The target is a Cyclic-phosphate processing Receiver domain-containing protein from Bacillales, possibly a single domain of it. Its site combines helical surfaces with neighboring loops, and the binder is a nanobody (VHH).

Target sequence: MEQRNIFLDDVRPSPDDHILVTTAEDCMLLLKENLPVYHLSLDHDLGSKHTNGFEVVLFLLKNKTFPKRITIHSANAPAGKKMYNHLIDAKRAGVLPAHVKVFHRPLPIRFP

Starting nanobody: QVQLVESGGGLVQPGGSLRLSCAASGFTFSEHAMIWVRQAPGKGPEWIAYILGDLPLYRDDSTKGRFTISRDNAKNTLYLQMTSLKPEDTALYYCARPGGGEGSFAYRGPGTQVTVSS

Numbering runs sequentially along each chain and follows no antibody scheme. All structures and binding effects described here are computed predictions, not measurements.

At the start, the binder's CDR2 loop lies against target Leu58, Leu61, Lys62, His86 and Val95 and makes backbone hydrogen bonds to Lys64. CDR3 meets target Asp89, Arg92 and Ala93, while binder framework residue Trp47 covers target Gly94 and Val95. Each design makes one substitution in the baseline, the best binder so far, and is compared with it.

Binder Gly100, in CDR3, only grazes target Asp89. What does G100R do by placing a positive charge near that acid?

Result: Predicted affinity decreases, and the baseline stays. No reliable pose emerges, so the cause is uncertain, but a nearby opposite charge does not guarantee a useful salt bridge.

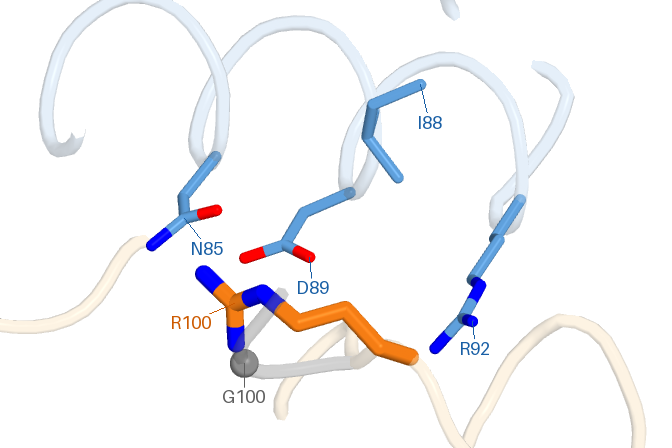
G100R is shown with the old residue in gray, the new one in orange, and target Asn85, Ile88, Asp89 and Arg92 in blue. Dashes in these pictures mark polar contacts in a single prediction; the text counts only contacts that most of the models share.

In CDR1, binder Glu31 has marginal contact with target His86. How does E31L, exchanging charge for a nonpolar side chain, fare?

Result: The substitution is predicted to be harmful and is dropped. The complex cannot be modelled with confidence, and the faint original contact does not explain the loss.

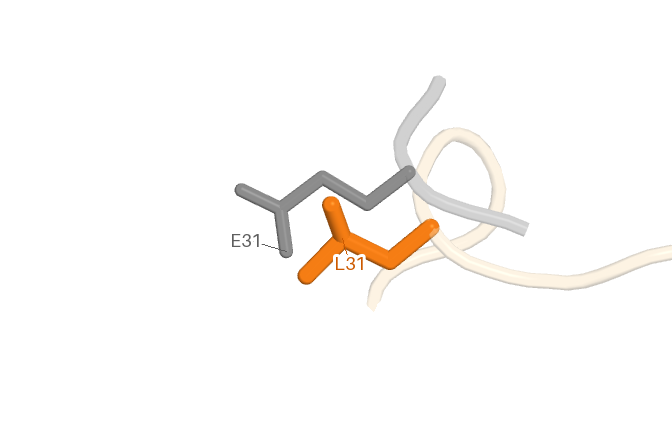
E31L is shown with no target residue close enough to draw.

Back at binder Gly100, on the edge of target Asp89, what happens when G100Y adds an aromatic ring?

Result: Predicted affinity falls, so glycine stays. There is no dependable pose here either. Since arginine and tyrosine both lose, the loop may need glycine's small size or backbone freedom.

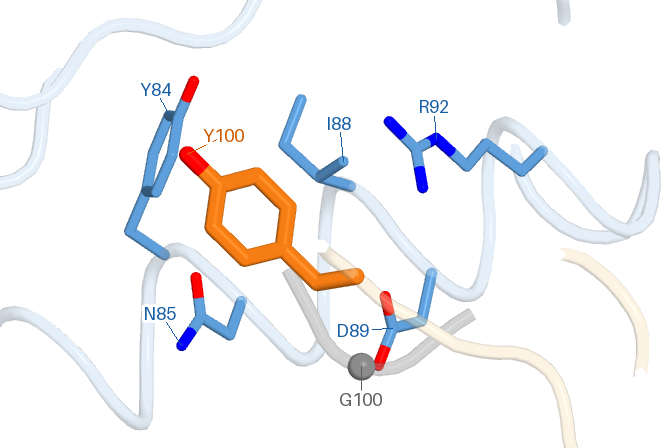
G100Y appears with target Tyr84, Asn85, Ile88, Asp89 and Arg92.

Binder Ser104, in CDR3, has no lasting contact with the target. What follows from S104P, whose ring restricts the backbone?

Result: Predicted affinity increases, and this design becomes the baseline. Pro104 brushes target Arg92 and Ala93, and binder Phe105 now rests against Ala93. Proline may help shape the loop so that its neighbor can pack.

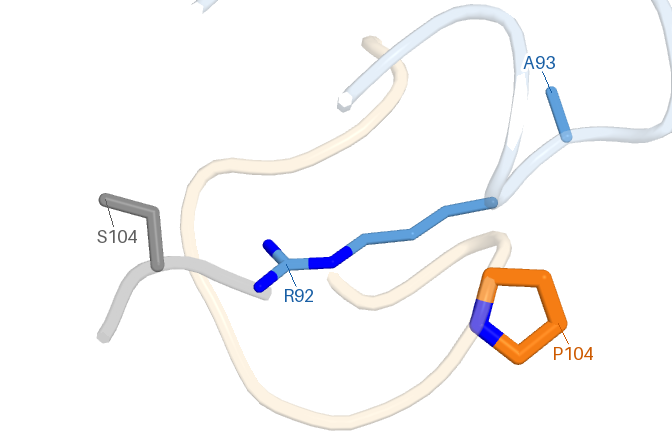
S104P is shown beside target Arg92 and Ala93.

Binder Leu55, in CDR2, lies against target Leu58 and Lys62. How does this helical surface respond to the larger side chain of L55W?

Result: Predicted affinity decreases sharply, and the substitution is discarded. No trustworthy pose is available, though tryptophan is plausibly too bulky for the space.

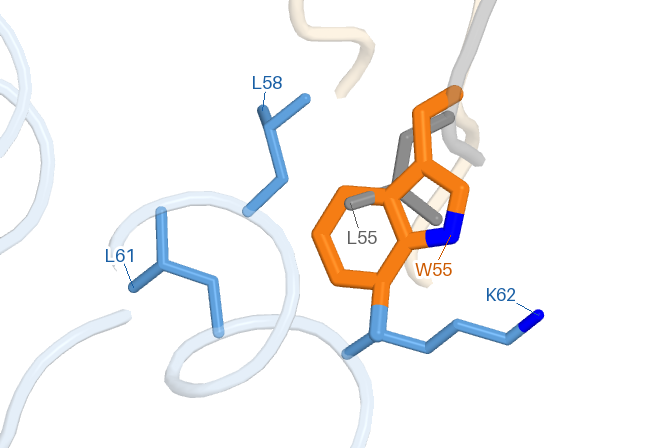
L55W appears with target Leu58, Leu61 and Lys62.

Binder Pro104 lightly touches target Arg92 and Ala93. What is the effect of P104E, which puts an acid near that arginine?

Result: This change is predicted to be harmful, so proline remains. The binding geometry is unresolved, but a flexible, charged residue may be a poor neighbor for the target's nonpolar Ala93.

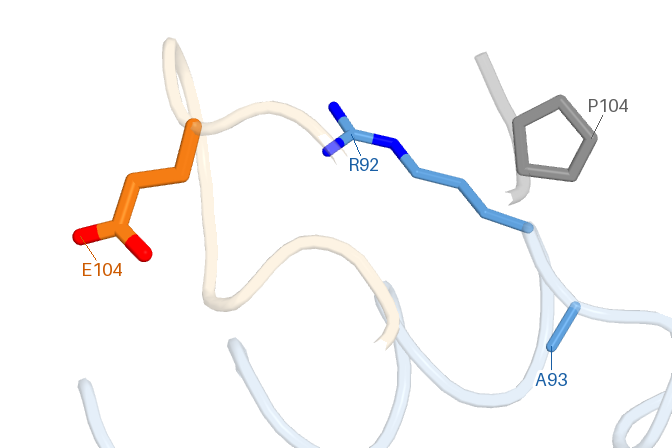
P104E is shown with target Arg92 and Ala93.

In the current baseline, binder Gly101 of CDR3 just reaches target Arg92. Does the methyl group added by G101A matter?

Result: Predicted affinity is about the same, and the baseline is kept. Ala101 holds no steady contact. Binder Leu52 gains packing with target Phe54, and binder Pro104 with target Arg92, while binder Leu57 and Pro98 lose theirs with target Lys62 and Ala93, respectively. These shifts may cancel.

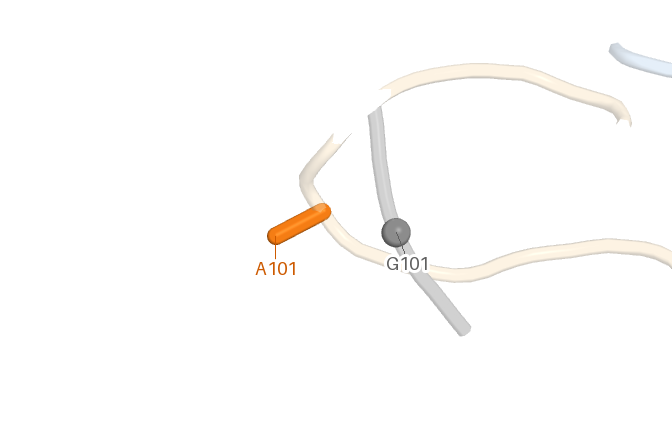
G101A is shown with no target residue near enough to include.

Binder Gly53 sits in CDR2 without a consistent target partner. What happens when G53E gives it a long, acidic side chain?

Result: The substitution is predicted to be helpful and joins the baseline. Glu53 leans against target Phe54, probably using its methylene groups to cover aromatic surface that glycine cannot reach.

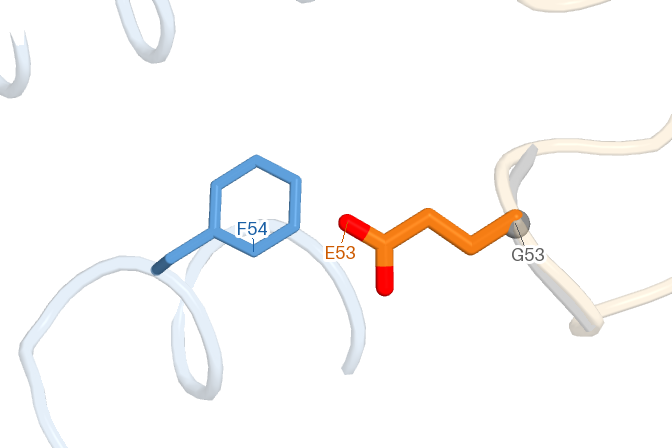
G53E appears beside target Phe54.

Binder Gly99, in CDR3, skims target Asp89. How does a positive charge fare here, in G99R?

Result: Predicted affinity decreases, leaving the baseline as it is. Arg99 only grazes target Asp89 and Arg92. Binder Tyr50 gains packing with target Ala90, but binder Tyr58 loses its backbone hydrogen bond to target Lys64, suggesting an unfavorable shift in how the nanobody sits.

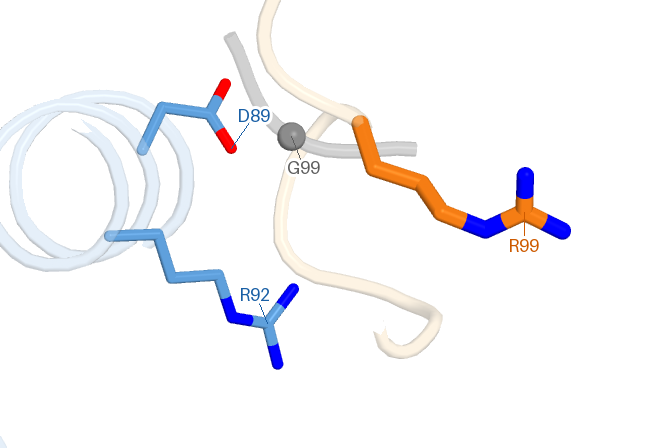
G99R is shown with target Asp89 and Arg92.

Binder Pro104 makes only light contact with target Arg92 and Ala93. What does P104V, a change to a small branched side chain, bring?

Result: It is predicted to be harmless but offers no clear gain, so proline stays. Val104 sits against target Ala93, and binder Tyr50 against target Ala90. Compact nonpolar character may matter more here than proline's ring itself.

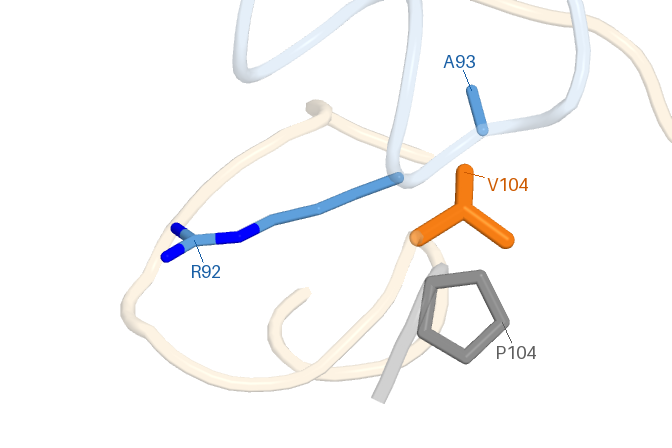
P104V appears with target Arg92 and Ala93.

Binder Arg59, in CDR2, hydrogen-bonds to target Lys64 through its backbone. What happens when R59Q removes the side chain's charge?

Result: Predicted affinity drops steeply, and arginine is retained. The design has no reliable pose. The backbone bond does not explain the loss, since glutamine could also form it; arginine's side chain may support the local structure.

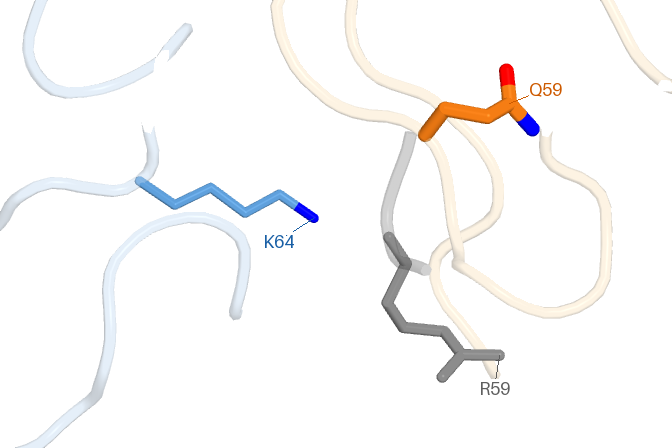
R59Q is shown near target Lys64.

With Glu53 now in the binder, Pro104 still brushes target Arg92 and Ala93. How does P104S, a return to serine, compare?

Result: Predicted affinity decreases, so the baseline keeps proline. Ser104 makes a backbone hydrogen bond to target Arg92, which apparently does not make up for losing a compact nonpolar side chain.

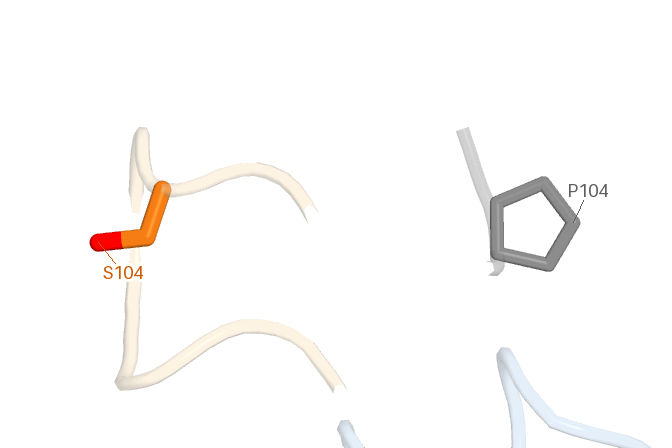
P104S is shown with no target residue within drawing range.

Binder Gly99 remains in glancing contact with target Asp89. What does G99K, with lysine's slimmer charged tip, do?

Result: Lysine is predicted to be harmful and is not carried forward. Like arginine, it merely skims target Asp89 and Arg92. Both may sacrifice glycine's flexibility without earning a salt bridge, and Arg92 may repel them.

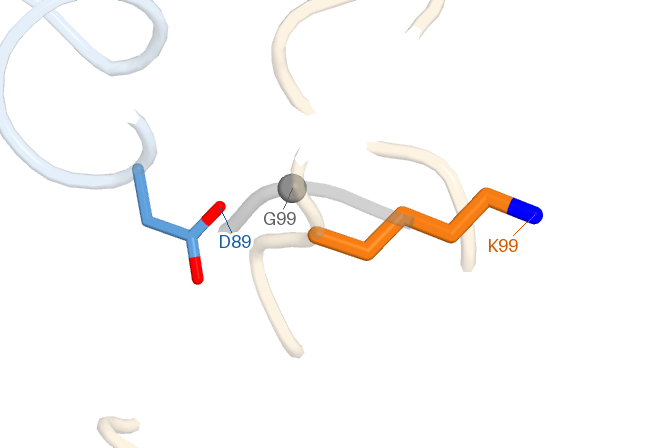
G99K appears near target Asp89.

Binder Leu57, in CDR2, rests on target Leu61 and Lys62. Does it matter that L57I moves the side chain's branch closer to the backbone?

Result: Predicted affinity increases, giving a new baseline. Ile57 packs against target Leu61 alone, while binder Tyr50 gains target Ala90. The new shape may seat this part of CDR2 more comfortably.

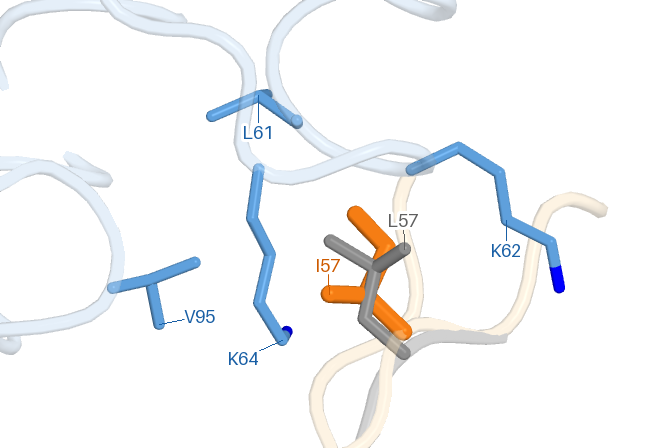
L57I is shown with target Leu61, Lys62, Lys64 and Val95.

Binder Leu52, in CDR2, contacts both target Leu58 and His86. What comes of placing an aromatic ring there with L52Y?

Result: Predicted affinity decreases greatly, and leucine stays. Tyr52 keeps both partners and adds target Phe54, and binder Ile57 reaches target Lys62. However, binder Glu53 loses its packing against target Phe54 and a salt bridge that it makes with target Lys82 in the baseline. The ring seems to displace a valuable neighbor.

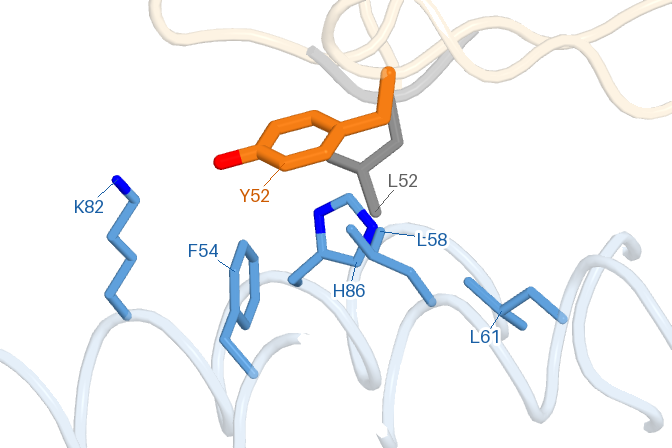
L52Y appears among target Phe54, Leu58, Leu61, Lys82 and His86.

Binder Tyr50, in CDR2, covers target Ala90 and Val95. How does Y50I, with a smaller and wholly nonpolar side chain, perform?

Result: The change is predicted to be very harmful and is set aside. No convincing pose is found. Isoleucine probably lacks the reach and flat face with which tyrosine spans this patch.

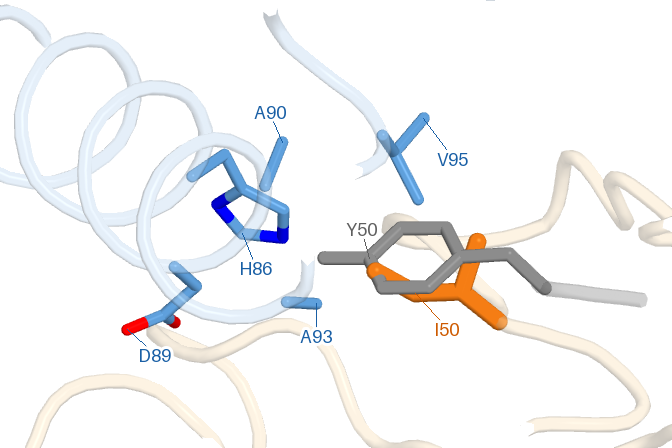
Y50I is shown with target His86, Asp89, Ala90, Ala93 and Val95.

Binder Leu55 still lies on target Leu58 and Lys62. What happens when L55V shortens it?

Result: Predicted affinity rises, and valine enters the baseline. Val55 keeps both contacts, and binder Leu52 now also meets target Phe54. The smaller side chain may let the loop settle closer.

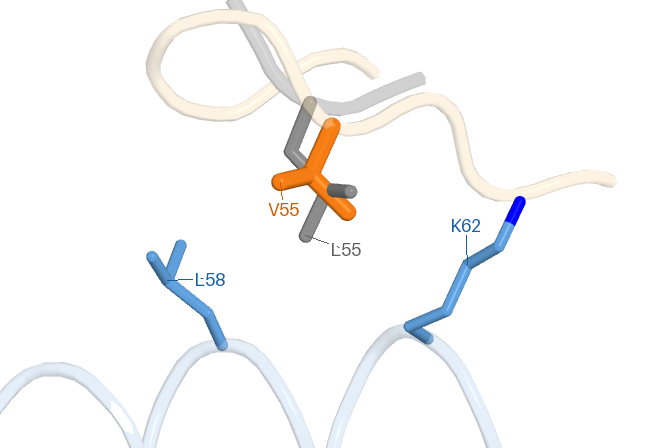
L55V appears beside target Leu58 and Lys62.

Binder Ile35, in CDR1, faintly contacts target Ala93 and Val95. What does trimming one carbon with I35V do?

Result: Predicted affinity is essentially unchanged, and isoleucine is kept. Val35 has no steady target contact, but binder Tyr50 gains packing with target Ala93 and a hydrogen bond to the backbone of target Ala90, which may compensate.

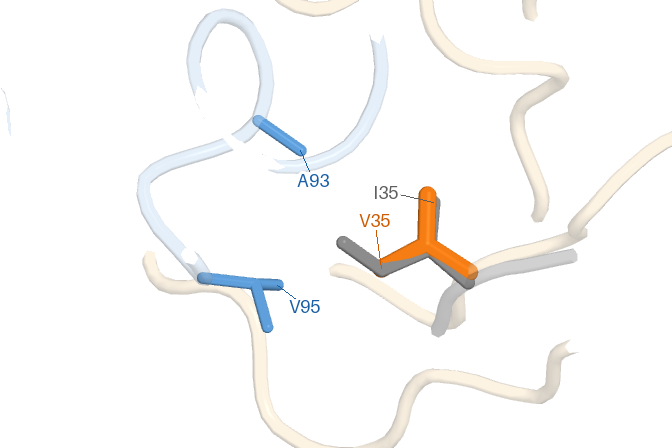
I35V is shown with target Ala93 and Val95.

Binder Val55 sits against target Leu58 and Lys62. How does V55Y, introducing a ring with a polar tip, compare?

Result: Tyrosine is predicted to be harmful, so valine remains. Tyr55 retains target Leu58 but loses Lys62. Together with the tryptophan design, this suggests that the surface suits a compact side chain better than an aromatic one.

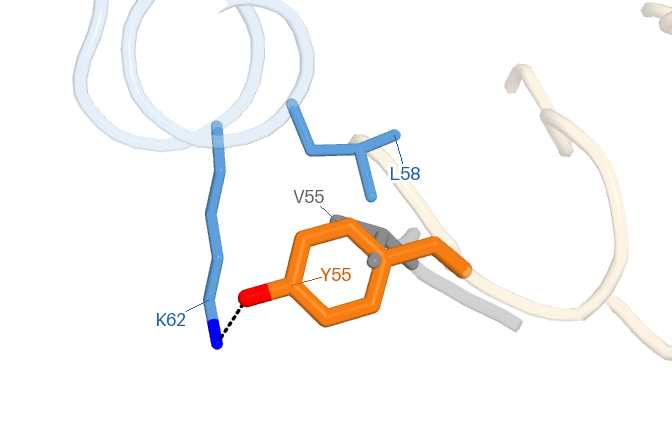
V55Y appears with target Leu58 and Lys62.

The best design overall carries G53E, L55V, L57I and S104P. Its predicted affinity is far higher than that of the starting nanobody, and its interface is modelled with confidence.

Final nanobody: QVQLVESGGGLVQPGGSLRLSCAASGFTFSEHAMIWVRQAPGKGPEWIAYILEDVPIYRDDSTKGRFTISRDNAKNTLYLQMTSLKPEDTALYYCARPGGGEGPFAYRGPGTQVTVSS

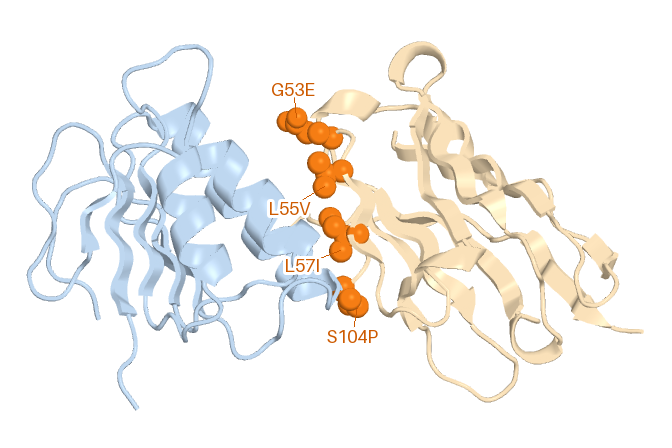
The whole final complex is shown with the target in pale blue, the binder in pale orange, and side chains that differ from the start as orange spheres.

Against this target, the predictions favor an interface built around a closely fitted CDR2. Aliphatic binder residues Leu52, Val55 and Ile57 together cover target Phe54, Leu58, Leu61, Lys62 and His86, while the aromatic binder Tyr50 spans target Ala90 and Val95. Glutamate at binder position 53 both rests on target Phe54 and pairs with target Lys82. The backbones of binder Pro56 and Tyr58 hydrogen-bond to target Lys62 and Lys64, respectively, and arginine is strongly preferred to glutamine at binder position 59, for reasons the contacts leave open.

Around this core, binder Trp47 covers target Gly94 and Val95. In CDR3, Pro98 meets target Asp89, the Gly101 backbone bonds to target Arg92, and Phe105 rests on target Ala93. The predictions favor a compact nonpolar residue, proline or valine, at binder position 104, and glycine over the long or bulky residues tried at 99 and 100. They argue against aromatic rings at 52 and 55, isoleucine at 50, serine or glutamate at 104, and leucine at 31.